Researcher: The target is a polymerase nucleotidyl transferase domain-containing protein: MAPAVAERAVELERLCRLHRVQRLDLFGSAATGAYRADESDLDFLVEFKPTDILGARADSYFGLLEALEELFGHPVDLVVESAIDNPYFRESVEESRTPLYAA

The starting nanobody, numbered sequentially along its chain, is: QWQLVESGGGLVQAGGSLRLSCTASGFGSLPSVMGWYRQTAGNEREWVAFIDRLLVRLYADSVEGRFTISRDNAKNTVYLQMNSLKPEDTAVYYCAARQYDEEIGKSLVYWGQGTPVTVSS

The predicted pose of the binder on its target:
Amino acid sequence: MAPAVAERAVELERLCRLHRVQRLDLFGSAATGAYRADESDLDFLVEFKPTDILGARADSYFGLLEALEELFGHPVDLVVESAIDNPYFRESVEESRTPLYAA
Amino acid sequence: QWQLVESGGGLVQAGGSLRLSCTASGFGSLPSVMGWYRQTAGNEREWVAFIDRLLVRLYADSVEGRFTISRDNAKNTVYLQMNSLKPEDTAVYYCAARQYDEEIGKSLVYWGQGTPVTVSS
């Protein structure tokens, strides 16, 4: 796991609580240690807690995305785990996913 | 200069279908997220669907199962196929693109002009 991500664990926990995250994982090059800031985005896999409020999913998604970009000062890909429907992409994510937060 | 060009809106009877298109140009690089919002008079814009550059799709509960978003990265175009349309889907539909701006250090959201959709009963 890229050191830039590992050293932000306390901040990541705070953001996950604030944005009602159930689980957050790192995947891709940042998770494997092949990360190069000039070549890669930071790739996060997320699952949010259920909500009764319509539209709250978009608020949580974009709120977390903006907070992660601000925290790392870097472009971020934020992938919702339950929205993955490509089995090859899902397999690729599973190969590198590394836990960062679980509620 | 960037542009988001929307098309495909119109008038349709309930149960009908429409396909919206939005072509992005002038962004330098592929926008990380593109999607659709809609707005009725007197209300805030509400999110409908988005698709990222990894082709992962997310939908508002009110449209899931009826609407399908897709993206042609070679044409930098996003489509919204709207099936089983209801009068409640009547709104102005706005294309949105989100791209990280390195000079500002955050993502900016860019909006199209909007394309009206009216669903009559």

Modeller: All structures and binding effects here are predictions from computed interfaces, not measurements.

Researcher: Can I order V56N/R98M/Y100M without worrying about losing binding?

Modeller: No, predicted binding drops sharply. In the parent sequence, binder Val56 rests against target Val79, Ala83 and Phe89. Binder Arg98 forms salt bridges with target Glu66 and Glu69, while binder Tyr100 hydrogen-bonds to the target backbone at Gly73 and His74. The variant has no reliable pose, but losing a hydrophobic side chain, a charge and an aromatic ring could all contribute. The parent sequence stays.

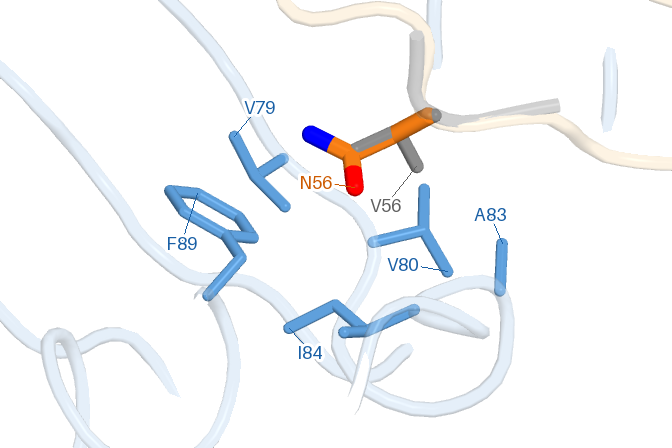
V56N near target Val79, Ala83 and Phe89, with the old side chain gray, the new one orange and target residues blue. Here and below, any dashes link polar atoms that lie close in one sampled model; the text goes by what most predictions agree on, which may be fewer bonds.

Researcher: Does L54Y weaken binding?

Modeller: No, it is predicted to strengthen it greatly. Binder Leu54, in CDR2, touches target Asp77 and Phe89. Tyrosine keeps both contacts, reaches target Val79 and hydrogen-bonds to target Asp43, while binder Arg53 settles against Asp77. An aromatic ring probably fills this partly hydrophobic site better than leucine. L54Y joins the parent sequence.

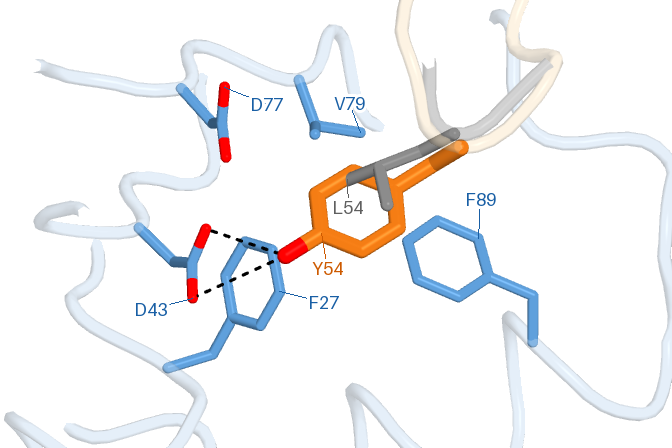
L54Y among target Asp43, Asp77, Val79 and Phe89.

Researcher: Does the D52T/R57K/S107T variant bind less well than the parent sequence?

Modeller: Yes, far less well in the prediction, so it is dropped. Binder Asp52 only grazes the target, but binder Arg57 pairs with target Asp85, and binder Ser107 hydrogen-bonds to target Glu69. Lysine keeps the charge and threonine the hydroxyl, though their shapes differ. Without a dependable pose, the cause remains unclear.

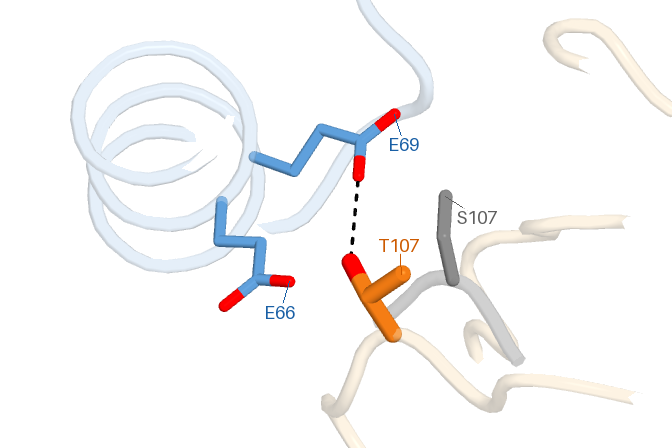
S107T beside target Glu66 and Glu69.

Researcher: Would F50V/R98M/E102F be a step backward for this binder?

Modeller: Yes, modelled binding worsens greatly, and the parent sequence stands. Binder Phe50 lies against target Tyr61 and Phe62, binder Arg98 meets target Phe62 and Glu66, and binder Glu102 hardly reaches target Pro75. The variant cannot be placed with confidence, so lost aromatic packing and a lost salt bridge are only plausible explanations.

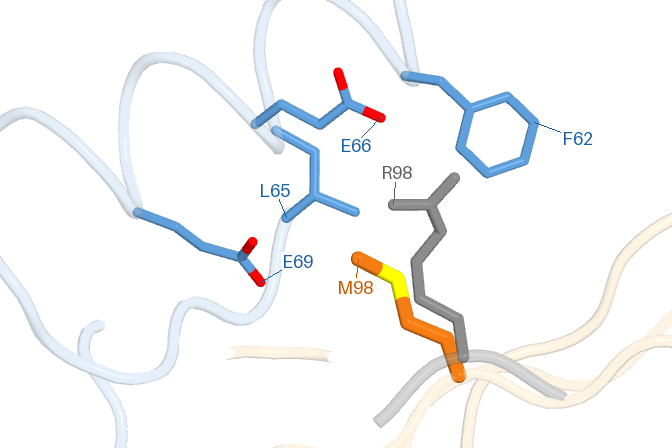
R98M laid onto the parent's pose, near target Phe62, Leu65, Glu66 and Glu69.

Researcher: Should I expect R53V/Y100Q/K106M to boost binding?

Modeller: No, expect a steep decline, so none of these is kept. Valine cannot reproduce binder Arg53's salt bridges to target Asp41 and Asp77. Glutamine lacks the ring that binder Tyr100 lays against target Glu69, His74 and Pro75. Binder Lys106 has little contact to lose. No trustworthy pose emerges to show what the replacements do.

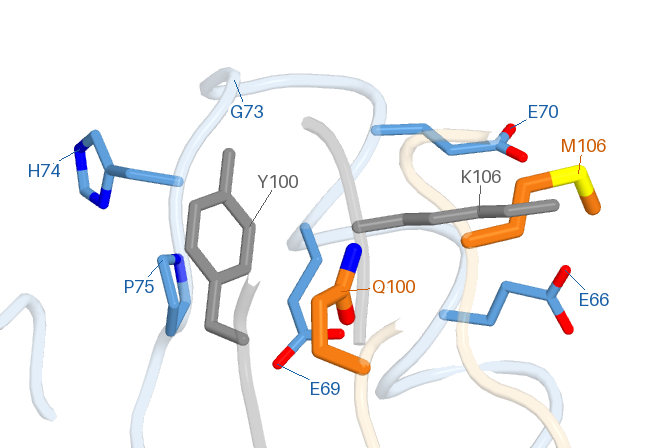
Y100Q/K106M near target Glu69, Gly73, His74 and Pro75.

Researcher: What does R98Y/Y100N/G105R do to the strength of the complex?

Modeller: It is predicted to weaken it severely and is set aside. Binder Tyr98 still touches target Phe62, but the salt bridge to target Glu66 is gone. Binder Asn100 hydrogen-bonds to target Glu69 instead of the backbone at Gly73 and His74. Binder Arg105 merely brushes target Gly73, and binder Ser107 loses its backbone hydrogen bond to Glu69. The new CDR3 contacts seem poor compensation for the old.

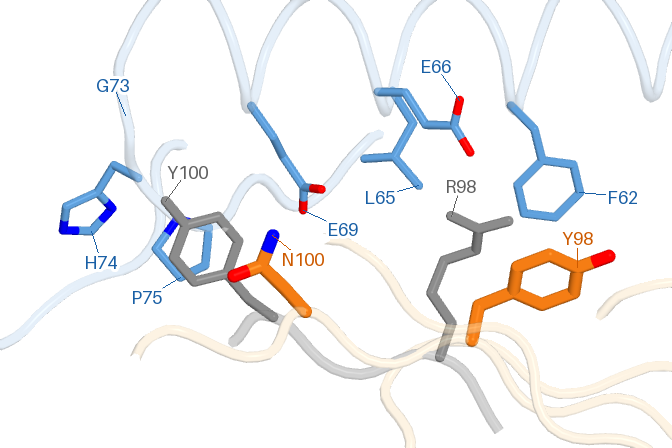
R98Y/Y100N with target Phe62, Glu66, Glu69, His74 and Pro75.

Researcher: Can I order D52S/Y100G/G105R and count on keeping binding?

Modeller: No, computed binding falls a long way, leaving the parent sequence in place. Binder Arg105 now lies against target Gly73 and forms a backbone-to-backbone hydrogen bond with target His74. However, binder Gly100 gives up nearly all the tyrosine's contacts, binder Ser52 makes no lasting contact, and binder Arg53 and Arg98 lose packing. The missing ring may outweigh the gain at 105, though this design does not isolate it.

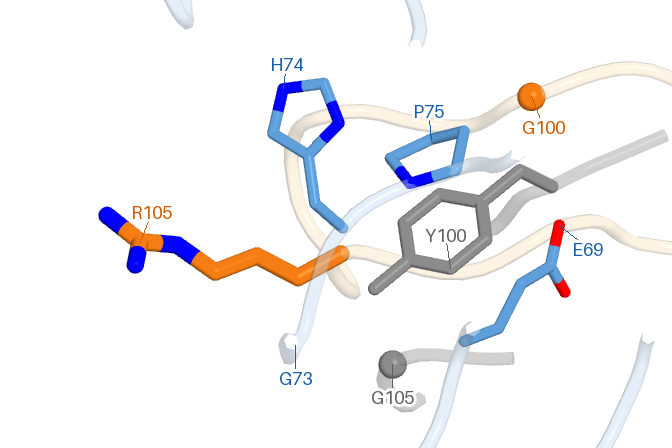
Y100G/G105R beside target Glu69, Gly73, His74 and Pro75.

Researcher: Does R53K weaken binding?

Modeller: No, predicted binding looks about the same. Like arginine, lysine forms salt bridges with target Asp41 and Asp77 and packs against the latter, suggesting that either positive side chain suits this acidic patch. With no clear gain, the parent sequence keeps Arg53.

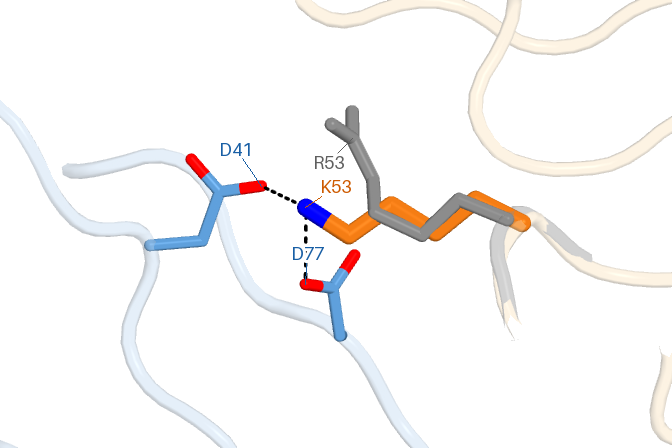
R53K with target Asp41 and Asp77.

Researcher: Does the F50Y/R53S/L58A variant bind less well than the parent sequence?

Modeller: No, it is predicted to bind about as well, though it is not adopted. Binder Tyr50 preserves the packing against target Tyr61 and Phe62, and shortening binder Leu58 removes only glancing contacts. Binder Ser53 trades the salt bridges for a hydrogen bond to target Asp77, while binder Tyr54 gains contact with target Phe27. Those salt bridges may be dispensable, or the other changes may offset their loss.

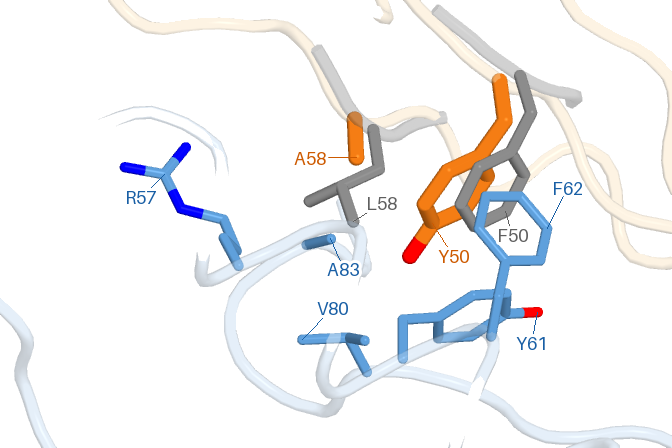
F50Y/L58A near target Arg57, Tyr61, Phe62, Val80 and Ala83.

Researcher: Would V56I be a step backward?

Modeller: Yes, modelled binding worsens, so the binder keeps Val56. Isoleucine still touches target Ala83 and Phe89 but exchanges target Val79 for Ile84. Both side chains are hydrophobic and branched, so the extra carbon probably fits this patch less comfortably.

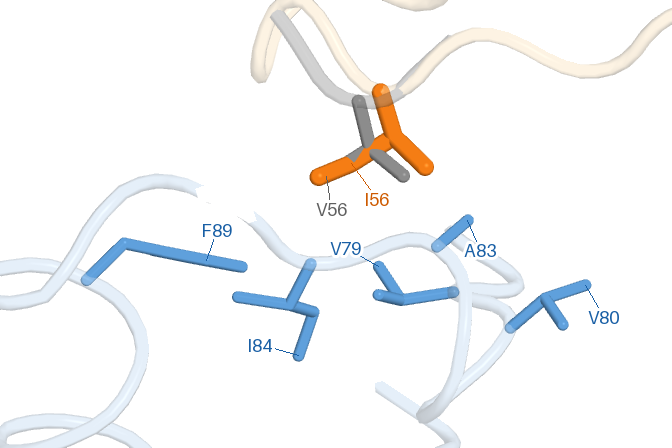
V56I among target Val79, Ala83, Ile84 and Phe89.

Researcher: Should I expect R53G/Y54F/R98N to boost binding?

Modeller: No, expect a decline, and the parent sequence is unchanged. Binder Gly53 loses the salt bridges to target Asp41 and Asp77, and binder Asn98 loses the one to target Glu66. Binder Phe54 keeps the ring's packing and adds target Phe27, but cannot hydrogen-bond to target Asp43. Binder Tyr100 and Ser107 also lose hydrogen bonds, so the cost may be spread across both loops.

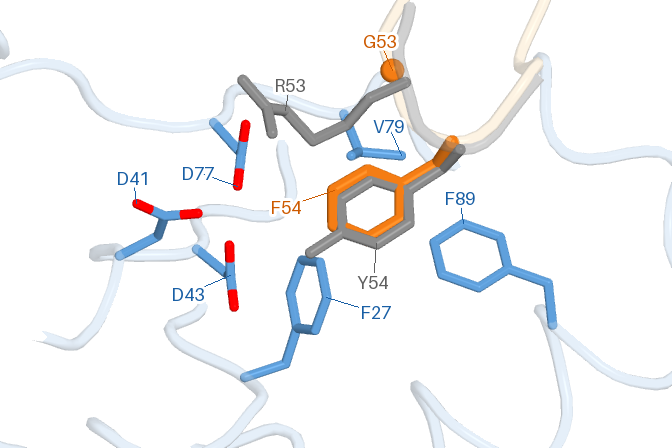
R53G/Y54F with target Phe27, Asp41, Asp43, Asp77 and Phe89.

Researcher: What does S107V do to the strength of the complex?

Modeller: It weakens it greatly in the prediction, so serine stays. Binder Ser107 hydrogen-bonds to target Glu69 through both side chain and backbone. Valine makes neither bond and leans on target Glu66 instead. Binder Tyr100 also loses its bonds to the target backbone, despite some added packing elsewhere. The small polar serine probably helps hold CDR3 in position.

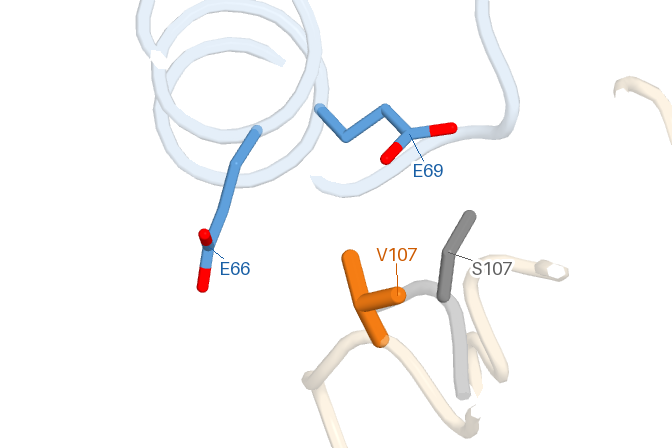
S107V beside target Glu66 and Glu69.

Researcher: Can I order Y54V/R98S/S107D without risking binding?

Modeller: No, a large drop is predicted, and the design is discarded. It has no convincing pose, so the reasons are inferred. Valine removes the binder ring lying against target Asp77, Val79 and Phe89, and serine removes the charge paired with target Glu66. Aspartate at binder position 107 could repel target Glu69, the serine's former partner.

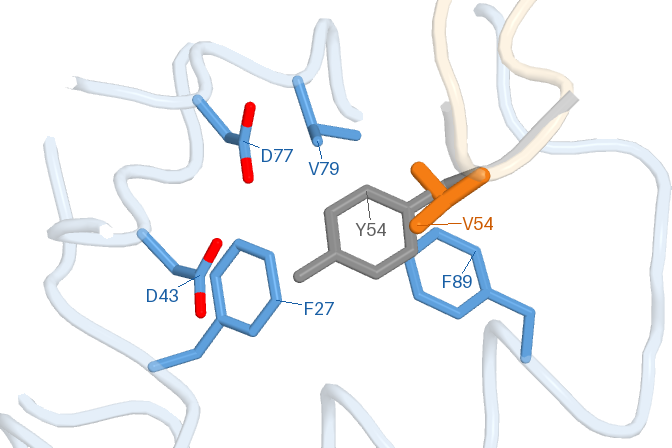
Y54V laid onto the parent's pose, near target Asp43, Asp77, Val79 and Phe89.

Researcher: Does Y54E weaken binding?

Modeller: Yes, modelled binding is much weaker, so the mutation is not kept. Of the tyrosine's contacts, glutamate retains only target Phe89. Binder Arg53 also stops packing against target Asp77, and binder Val56 loses target Val79. A negative charge is probably unwelcome between hydrophobic residues and the target's Asp43 and Asp77.

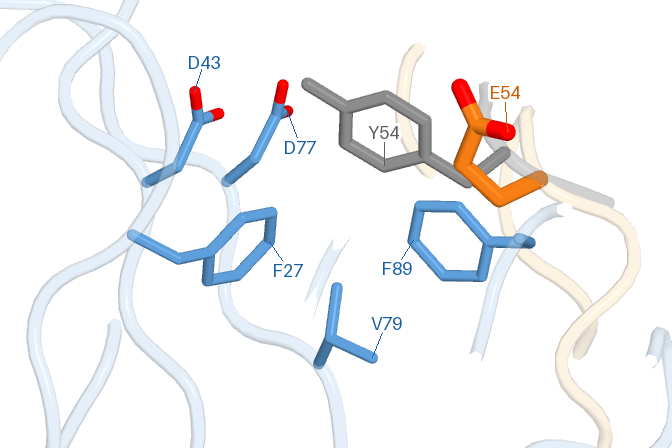
Y54E among target Asp43, Asp77, Val79 and Phe89.

Researcher: Does the S32K/V33I/Y54F variant bind less well than the parent sequence?

Modeller: No, it is predicted to bind better and becomes the parent sequence. In CDR1, binder Ser32 and Val33 scarcely reach the target. Lys32 now forms salt bridges with target Asp41 and Asp77, and Ile33 packs against target Tyr61 and Phe62. Binder Phe54 loses the hydrogen bond to target Asp43 but keeps the ring's packing. The CDR1 contacts plausibly supply the gain, although no mutation can be credited alone.

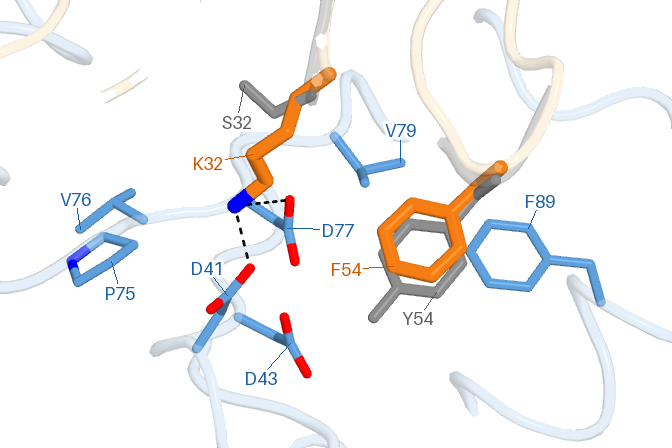
S32K/Y54F with target Asp41, Asp43, Asp77, Val79 and Phe89.

Researcher: Would I33V/F50R/V56Y be a step backward for this binder?

Modeller: Yes, predicted binding worsens sharply, so the parent sequence holds. Binder Val33 makes no stable contact, and binder Arg50 hydrogen-bonds to target Tyr61 but loses target Phe62, as does binder Arg98. Binder Tyr56 gains packing and a hydrogen bond to the backbone at target Val80, while giving up target Ile84 and Phe89. The new bonds apparently cannot replace the lost hydrophobic packing.

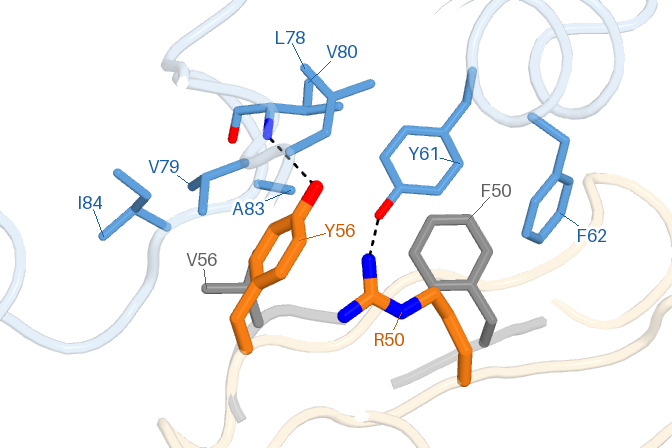
F50R/V56Y near target Tyr61, Phe62, Val80, Ala83 and Ile84.

Researcher: Which design comes out best overall?

Modeller: The one carrying S32K/V33I/L54F relative to the start, with far better predicted binding: QWQLVESGGGLVQAGGSLRLSCTASGFGSLPKIMGWYRQTAGNEREWVAFIDRFLVRLYADSVEGRFTISRDNAKNTVYLQMNSLKPEDTAVYYCAARQYDEEIGKSLVYWGQGTPVTVSS

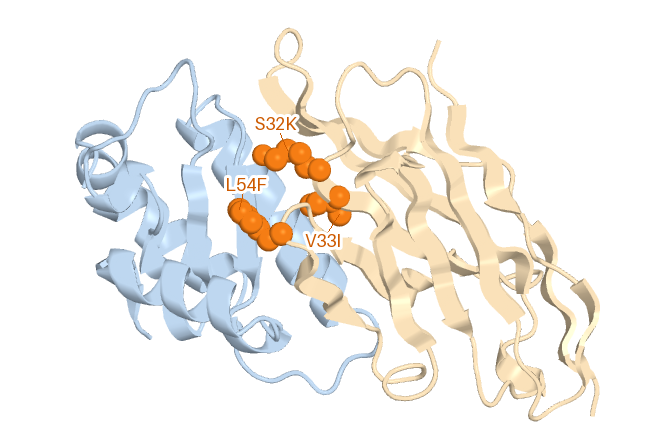
The whole final complex, with the target pale blue, the binder pale orange and the S32K/V33I/L54F side chains as orange spheres.

Researcher: What does this target want from a binder?

Modeller: The predictions favor an aromatic ring at binder position 54, against target Asp77, Val79 and Phe89, with a compact valine nearby at 56. They also favor covering target Tyr61 and Phe62 with isoleucine at binder position 33 and phenylalanine or tyrosine at 50, though that evidence comes from combined mutations. Target Asp41 and Asp77 suit positive side chains at binder positions 32 and 53, although 53 tolerates serine in one combination.

In CDR3, the predictions favor keeping binder Arg98 for target Glu66, binder Tyr100 for the target's Gly73 to Pro75 loop, and binder Ser107 for target Glu69. Every design altering any of them fares worse, but only Ser107 is changed alone. The modelled interface also retains binder Trp47 against target Ala58, binder Arg57 with target Asp85, and binder Tyr59 and Asp61 with target Arg57, whose individual contributions are untested.

The predictions argue against an acidic residue at binder position 54, extra bulk at 56, a hydrophobic replacement at 107, and giving up the aromatic rings at 50 and 100.